Tuning a nanobody against a Flavobacteriaceae HMA domain protein

The starting design is a nanobody that rests its CDR2 and CDR3 loops against a strand and neighbouring loops of its target, an HMA domain-containing protein from Flavobacteriaceae.

Target sequence: MKKIILALVVACSTLTIQAQELKKDEVQVTQQKPNKNKKVEFEVNGNCDMCKKRIEKAAYSVKGVKSAIWNADHQDIHLIIDESKCSVLDVQKAIAKVGHDTAGVKATDEQYGAIHGCCQYRTQETH

Starting nanobody: QVQLVESGGALVQPGGSLRLSCAASGFTLSGAANRWYRQAPGKEREWVAGISAINDRTSYEDSVKGRFTISRDDARNTVYLQMNSLKPEDTAVYYCAAADWSSWRLTEVERYWGQGTQVTVSS

Predicted starting complex, target first:
Amino acid sequence: MKKIILALVVACSTLTIQAQELKKDEVQVTQQKPNKNKKVEFEVNGNCDMCKKRIEKAAYSVKGVKSAIWNADHQDIHLIIDESKCSVLDVQKAIAKVGHDTAGVKATDEQYGAIHGCCQYRTQETH
Amino acid sequence: QVQLVESGGALVQPGGSLRLSCAASGFTLSGAANRWYRQAPGKEREWVAGISAINDRTSYEDSVKGRFTISRDDARNTVYLQMNSLKPEDTAVYYCAAADWSSWRLTEVERYWGQGTQVTVSS
């Protein structure tokens, strides 16, 4: 009777250890890792070099923005961001706050109205 | 299936005019940025003109400003490039392009290109 009991205890111990390792690996595999150098592009409206400076300054004010280059001809911004520190939406909100419409967030009429008249890019809609 | 089809390219003399058309099927142009590009022999493709997606803002490359006009007919789902006072330097294959920013995935832009239409300005 004593020899049979000892063999059953050893077999149960080995099965428990394998289940523990599989659970840890599956949990870690299902978690997405933030990209510290995420390349991002979205539309931002503006007219001129004054707008370029304002838009890029607003983008850089968000922690985690590593690069911000706005192109007036294309009406877009190219970013490199650290996803562990900020989101695309964070940058869009910051740009909209200084009066520039973005693909995901439009400036309020008050924010837009506060920019200099030569920078007021919405004129195509008012006709 | 998304398709952009350019038409209207021709041989013209310097000072002439042409109107290029780009008809879209499979998506709506008015919700996207609409752009014209050109590529001259041995050169890189360059941006010429565009209509923005958000506020329908028109913009032009400096060398065509005052001579070219971009426009869109929403009823026909077609974008145009009116080209006036044409110069030999305008000789290129002209491409229509669209960029769709309406996706909830704002970090990726779907881009569509036509096959191009040849414009030749020669005396």

Residues are numbered sequentially along each chain, not by an antibody scheme. Every structure and binding verdict here comes from computation rather than experiment.

In CDR3, Trp101 lies across the target strand from Glu41 to Glu43, and Arg111 forms a salt bridge with target Glu41. In CDR2, the backbones of Ala53 and Ile54 hydrogen-bond to target Glu43, while Asn55 and Arg57 reach the loops around target Asn45 and Tyr121. Arg35 in CDR1 pairs with target Asp76, and framework Trp47 leans on target Asp73 and His74. This design is the first running best, and each candidate is built on the running best and compared with it.

What happens when CDR2 trades a charge for a hydrophobic side chain with Arg57Leu? The substitution is predicted to be neutral and is not kept. Leucine still rests against target Asn45 and Tyr121, but gives up arginine's hydrogen bonds to Asn47, Gln75 and the backbones of Gly46 and Tyr121. Those bonds may add little net benefit, although the pose also shifts, which clouds the comparison.

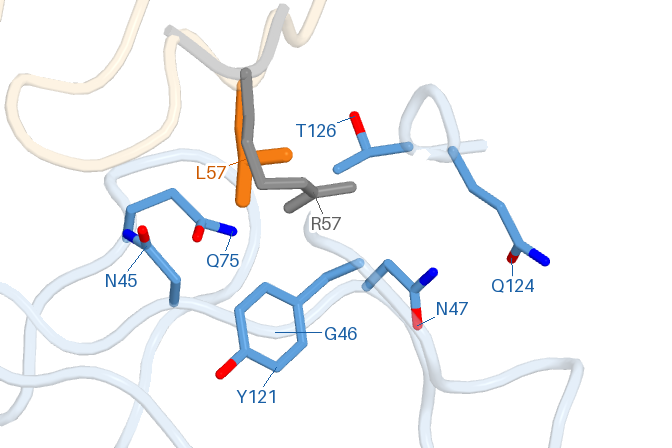
Arg57Leu is shown with the old side chain in gray, the new one in orange, and target residues including Asn45, Asn47, Gln75 and Tyr121 in blue. Throughout, dashed lines are the polar contacts of just the one model drawn; a bond that most other predictions lack is treated as absent in the text.

How does CDR3 respond to Val109Pro? This candidate comes out ahead in the prediction and becomes the running best. Valine only grazes target Glu41, whereas proline settles against it. Nearby, binder Thr107 gains contact with target Lys38 and a backbone-to-backbone hydrogen bond with Glu41. Proline restricts the backbone, so it may hold the loop in a shape that suits the target strand.

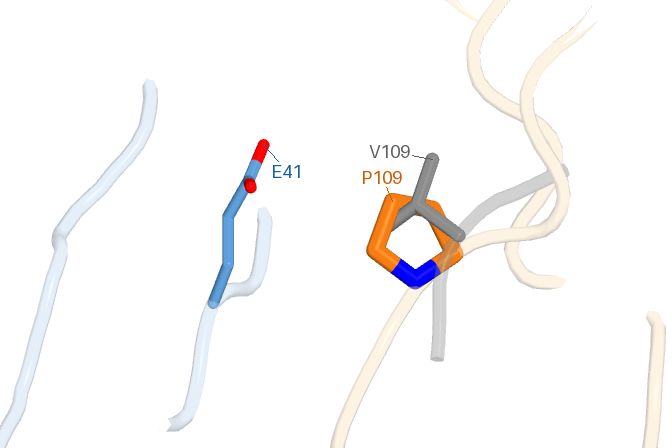
Val109Pro is shown beside target Glu41.

What comes of adding a little bulk with Ser52Thr + Ala99Val? By the model, the result is more likely to bind, and both substitutions are carried forward. In CDR2, threonine keeps serine's contact with target Gln75 and also reaches Glu43. Position 99 in CDR3 has no lasting target contact before or after. Elsewhere, binder Trp101 picks up target Asp76 and binder Ile54 leaves target Lys106. Threonine's extra methyl may fill a gap, or valine may brace the loop, but their effects cannot be separated.

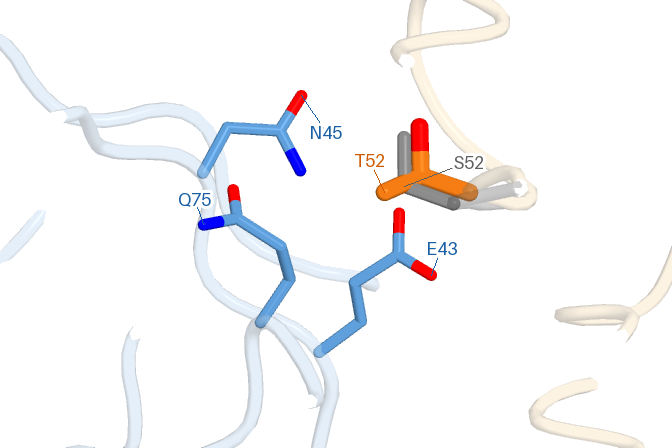
Ser52Thr is shown among target Glu43, Asn45 and Gln75.

How do two larger side chains in CDR2, Asn55Met + Ser59Tyr, fare? The pair comes out behind in the prediction and is dropped. Methionine touches target Arg122 but lacks asparagine's hydrogen bonds to Asn45 and Asp101. Tyrosine spreads over target Asp73 to Gln75, bonding to the backbone of His74 where serine bonds to that of Asp73. Binder Thr52 and Arg57 also lose contacts. The lost polar bonds may outweigh the new packing, though neither substitution is tested alone.

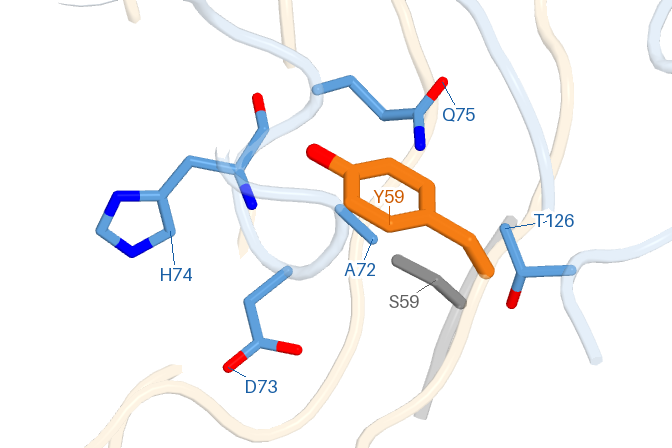
Ser59Tyr is shown with target Asp73, His74, Gln75 and Thr126.

Does Trp104Arg in CDR3 change the outlook? The prediction stays about level, so tryptophan remains. Its ring lies on a nonpolar patch formed by target Leu89, Ala103 and Gly104, while arginine finds no stable partner. Binder Trp101 also rearranges, losing its hydrogen bond to target Glu43. The contacts do not explain why these losses cost so little.

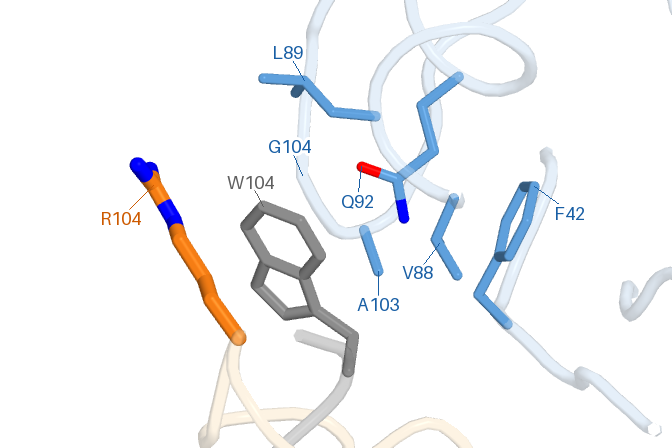
Trp104Arg is shown near target Leu89, Ala103 and Gly104.

What does reversing a CDR3 charge with Arg111Asp do? It is predicted to be deleterious, and arginine stays. The salt bridge with target Glu41 disappears, and the short, negative aspartate makes no lasting contact in its place. With no other contact changes, the likeliest reading is that a positive charge facing this glutamate is useful.

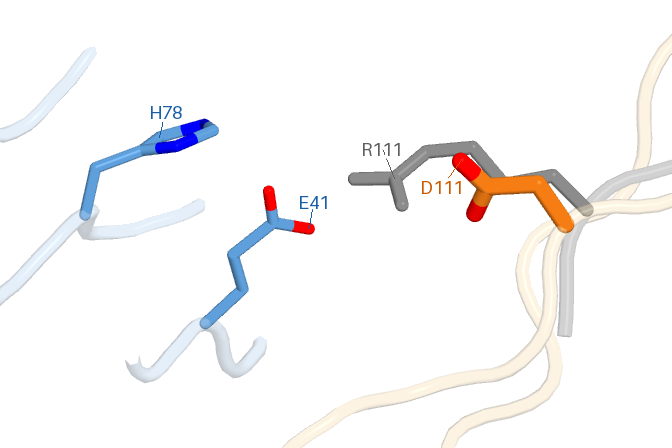
Arg111Asp is shown with target Glu41 and His78.

What if position 104 becomes small and polar through Trp104Ser? The model finds this candidate about as likely to bind as the running best, which stands. Like arginine, serine lets go of target Leu89, Ala103 and Gly104. Two very different replacements now suggest that tryptophan's packing there contributes little.

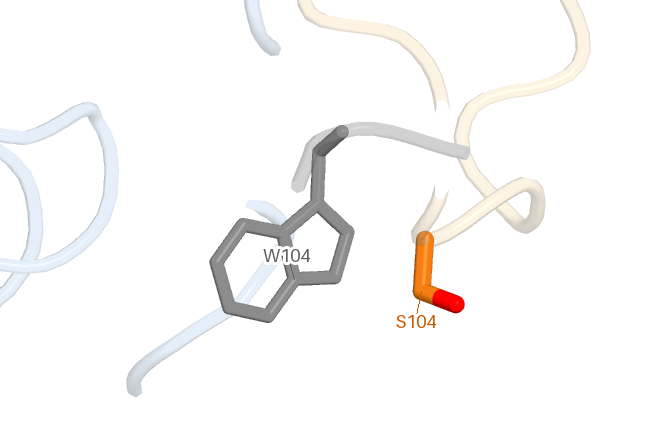
Trp104Ser is shown with the old binder laid onto the new pose and no target residue near enough to draw.

Where does Trp101Tyr + Thr107Gly leave CDR3? The combination is predicted to be beneficial and becomes the running best. Tyrosine covers target Glu41 to Glu43 as tryptophan does, but hydrogen-bonds to Glu41 instead of Glu43 and no longer touches Asp76. Glycine sheds threonine's packing against target Lys38, Val40 and Val88, while its backbone pairs with that of Glu41. Smaller residues may let the loop sit more comfortably along the strand, but the gain belongs to the pair.

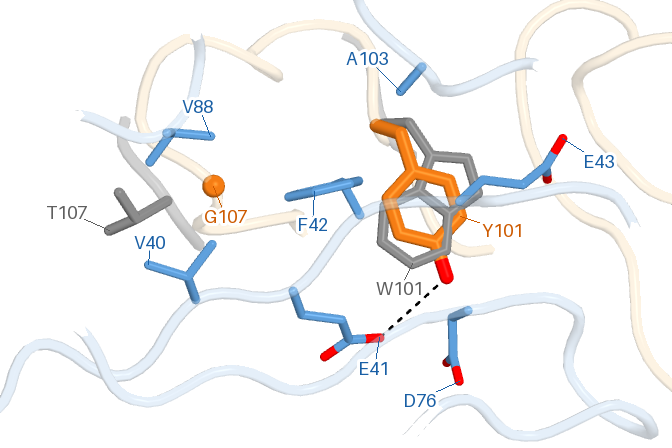
Trp101Tyr + Thr107Gly is shown along target Val40 to Glu43, with Asp76 and Val88.

How does CDR2 take Ala53Lys + Arg57Tyr? The model makes this candidate less likely to bind, and it is set aside. Lysine keeps alanine's backbone bond to target Glu43 without adding a salt bridge. Tyrosine rests against target Asn47, Gln75 and Tyr121 but makes none of arginine's hydrogen bonds. Leucine loses those bonds without penalty, so the cause may lie elsewhere: in the lysine, the ring's fit, or binder Glu108 now sitting near the like-charged target Glu41.

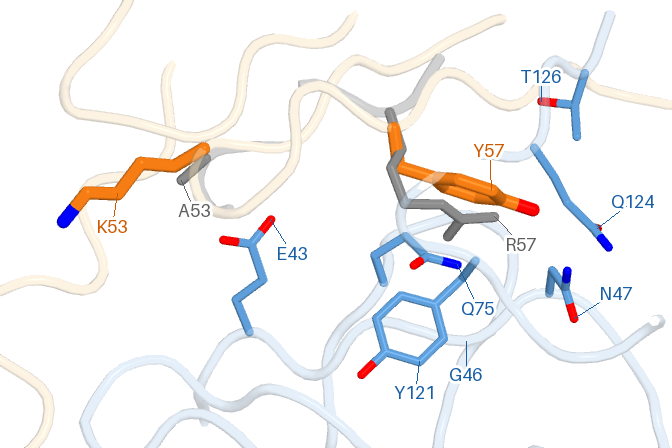
Ala53Lys + Arg57Tyr is shown with target Glu43, Asn47, Gln75 and Tyr121.

What is the effect of the more polar Leu106Gln in CDR3? It is neutral in the prediction and is not adopted. Leucine hydrogen-bonds to target Lys38 through its backbone, whereas glutamine only brushes that residue. Neither this bond nor the hydrophobic side chain appears decisive.

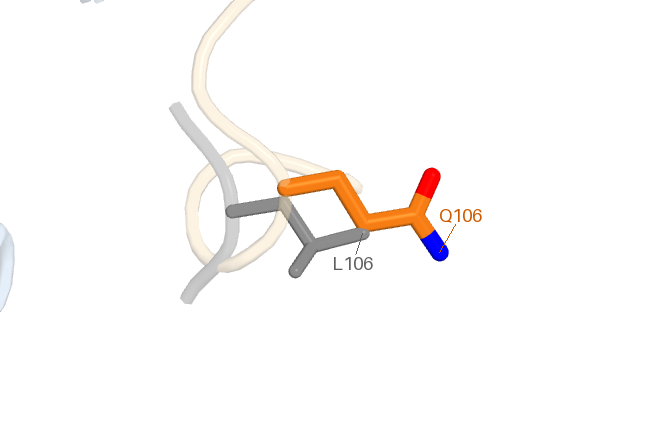
Leu106Gln is shown with no target residue close enough to draw.

And what about a ring in CDR2, with Asn55Tyr? The candidate comes out roughly even in the prediction, so asparagine is retained. Tyrosine loses the hydrogen bond to target Asn45, keeps one to Asp101, adds one to Arg122 and lies against Tyr121. Meanwhile, binder Ile54 loses its packing against target Asp101 and Thr102. The gains and losses plausibly cancel.

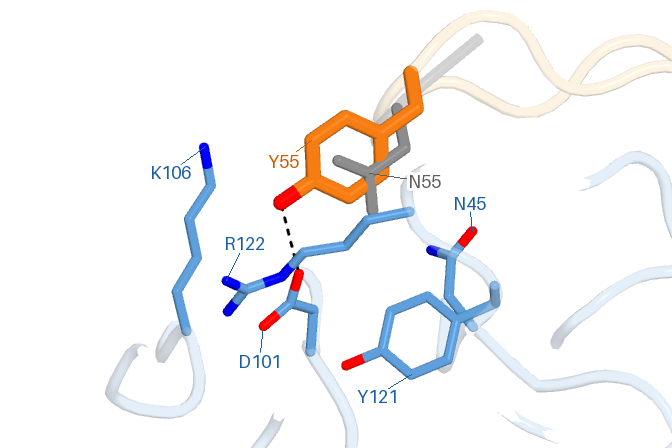
Asn55Tyr is shown among target Asn45, Asp101, Tyr121 and Arg122.

What follows when both loops gain a charge through Ile54Lys + Gly107Glu? The pair is predicted to be deleterious and is discarded. Glutamate keeps the backbone pairing with target Glu41 and adds a salt bridge to Lys38. Lysine keeps the backbone bond to target Glu43, but of isoleucine's packing against Glu43, Asn45, Asp101, Thr102 and Ala103, only Ala103 remains. Binder Asn55 also loses its bond to target Asp101. A looser CDR2 may outweigh the new salt bridge, although losing glycine could matter too.

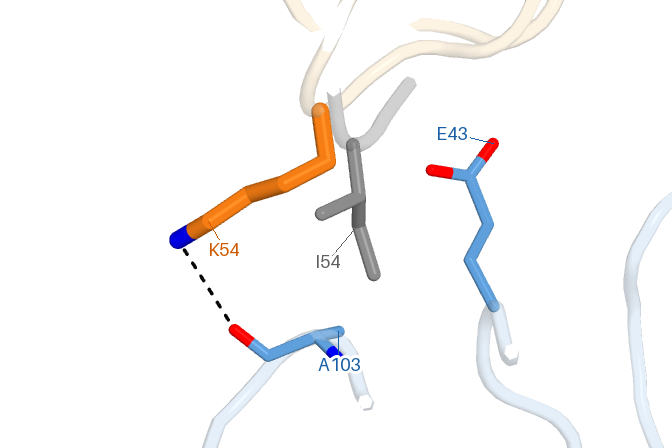
Ile54Lys is shown near target Glu43 and Ala103, with the old binder laid onto the new pose.

How does a hydrogen-bonding side chain compare at position 109, with Pro109Asn? It comes out behind in the prediction, and proline stays. Asparagine bonds to the backbone of target Glu41 in place of proline's packing against that residue. Both valine and asparagine trail proline, which supports the idea that the ring's shape or stiffness is what counts.

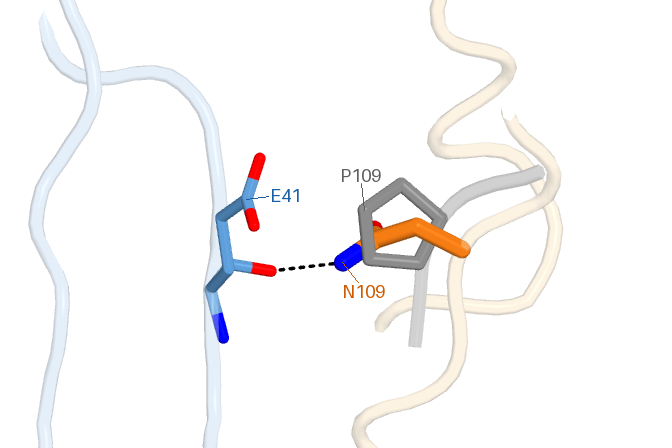
Pro109Asn is shown next to target Glu41.

What does the model make of Tyr101Val? It rates the candidate less likely to bind, leaving the running best unchanged. Valine holds neither tyrosine's hydrogen bond to target Glu41 nor its packing along Glu41 to Glu43. It is probably too short to reach a surface that either aromatic residue covers.

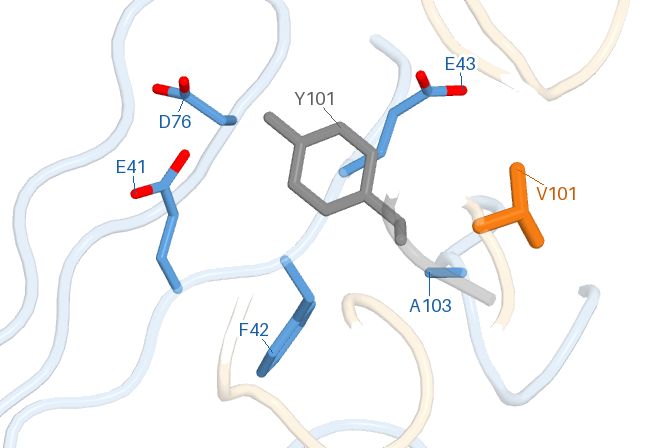
Tyr101Val is shown facing target Glu41, Phe42 and Glu43.

How do longer polar side chains do in CDR3, with Val99Gln + Tyr101Arg? This candidate falls far behind in the prediction and is rejected. Glutamine, like valine in the running best, only skims target Glu41. Arginine makes no stable contact despite the glutamates nearby, and binder Trp104 moves onto target Phe42 and Glu43, suggesting a rearranged loop. Losing the ring probably hurts again, but the size of the drop cannot be assigned to either substitution.

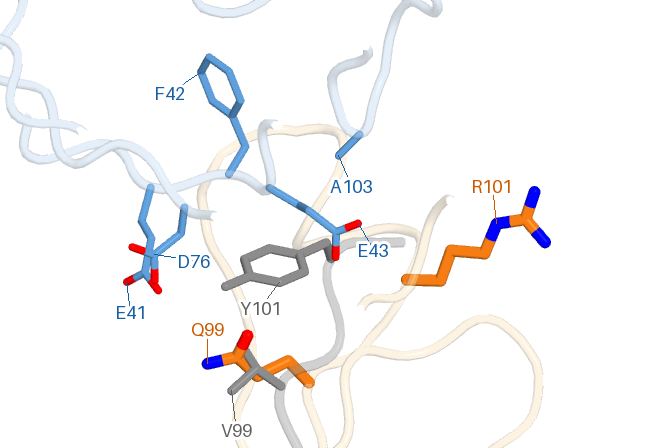
Val99Gln + Tyr101Arg is shown with target Glu41, Phe42, Glu43 and Asp76.

The best design overall carries Ser52Thr + Ala99Val + Trp101Tyr + Thr107Gly + Val109Pro. It comes out far ahead of the starting design in the prediction, and its interface is modelled with moderate confidence.

Final nanobody: QVQLVESGGALVQPGGSLRLSCAASGFTLSGAANRWYRQAPGKEREWVAGITAINDRTSYEDSVKGRFTISRDDARNTVYLQMNSLKPEDTAVYYCAAVDYSSWRLGEPERYWGQGTQVTVSS

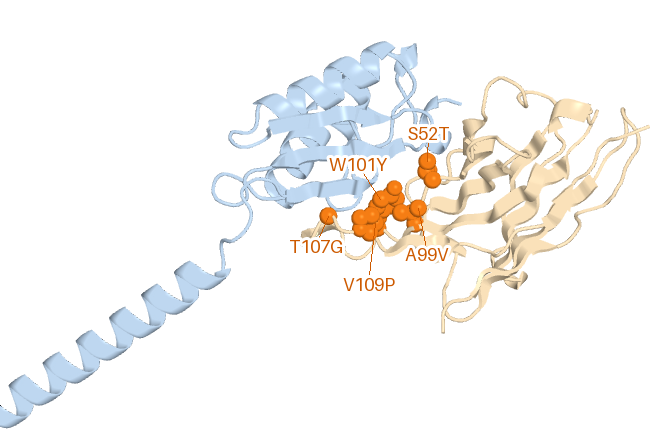
The final complex is shown with the target in pale blue, the binder in pale orange, and side chains that differ from the start as orange spheres.

The predictions favor a binder that fits closely along the target strand from Glu41 to Glu43. In CDR3, that means an aromatic ring at 101, proline at 109, and a positive side chain at 111 to meet target Glu41, whose backbone pairs with that of binder residue 107. Tyr101 with Gly107, and Thr52 with Val99, are supported only as pairs. In CDR2, the predictions lean toward hydrophobic Ile54 and a residue at 55 that can hydrogen-bond to target Asp101, though this rests largely on double substitutions. Binder Arg35, Tyr37 and Trp47 contact the target around His74 but are untested.

Binder positions 104 and 106 tolerate the replacements tried, and 57 accepts leucine. The changes to avoid, by the model, are removing the ring at 101, giving up proline at 109 and placing an acid at 111. Nor do the predictions reward simply adding positive charge near the acidic strand: lysine at 53 or 54 and arginine at 101 form no salt bridge there, and each belongs to a candidate that comes out behind.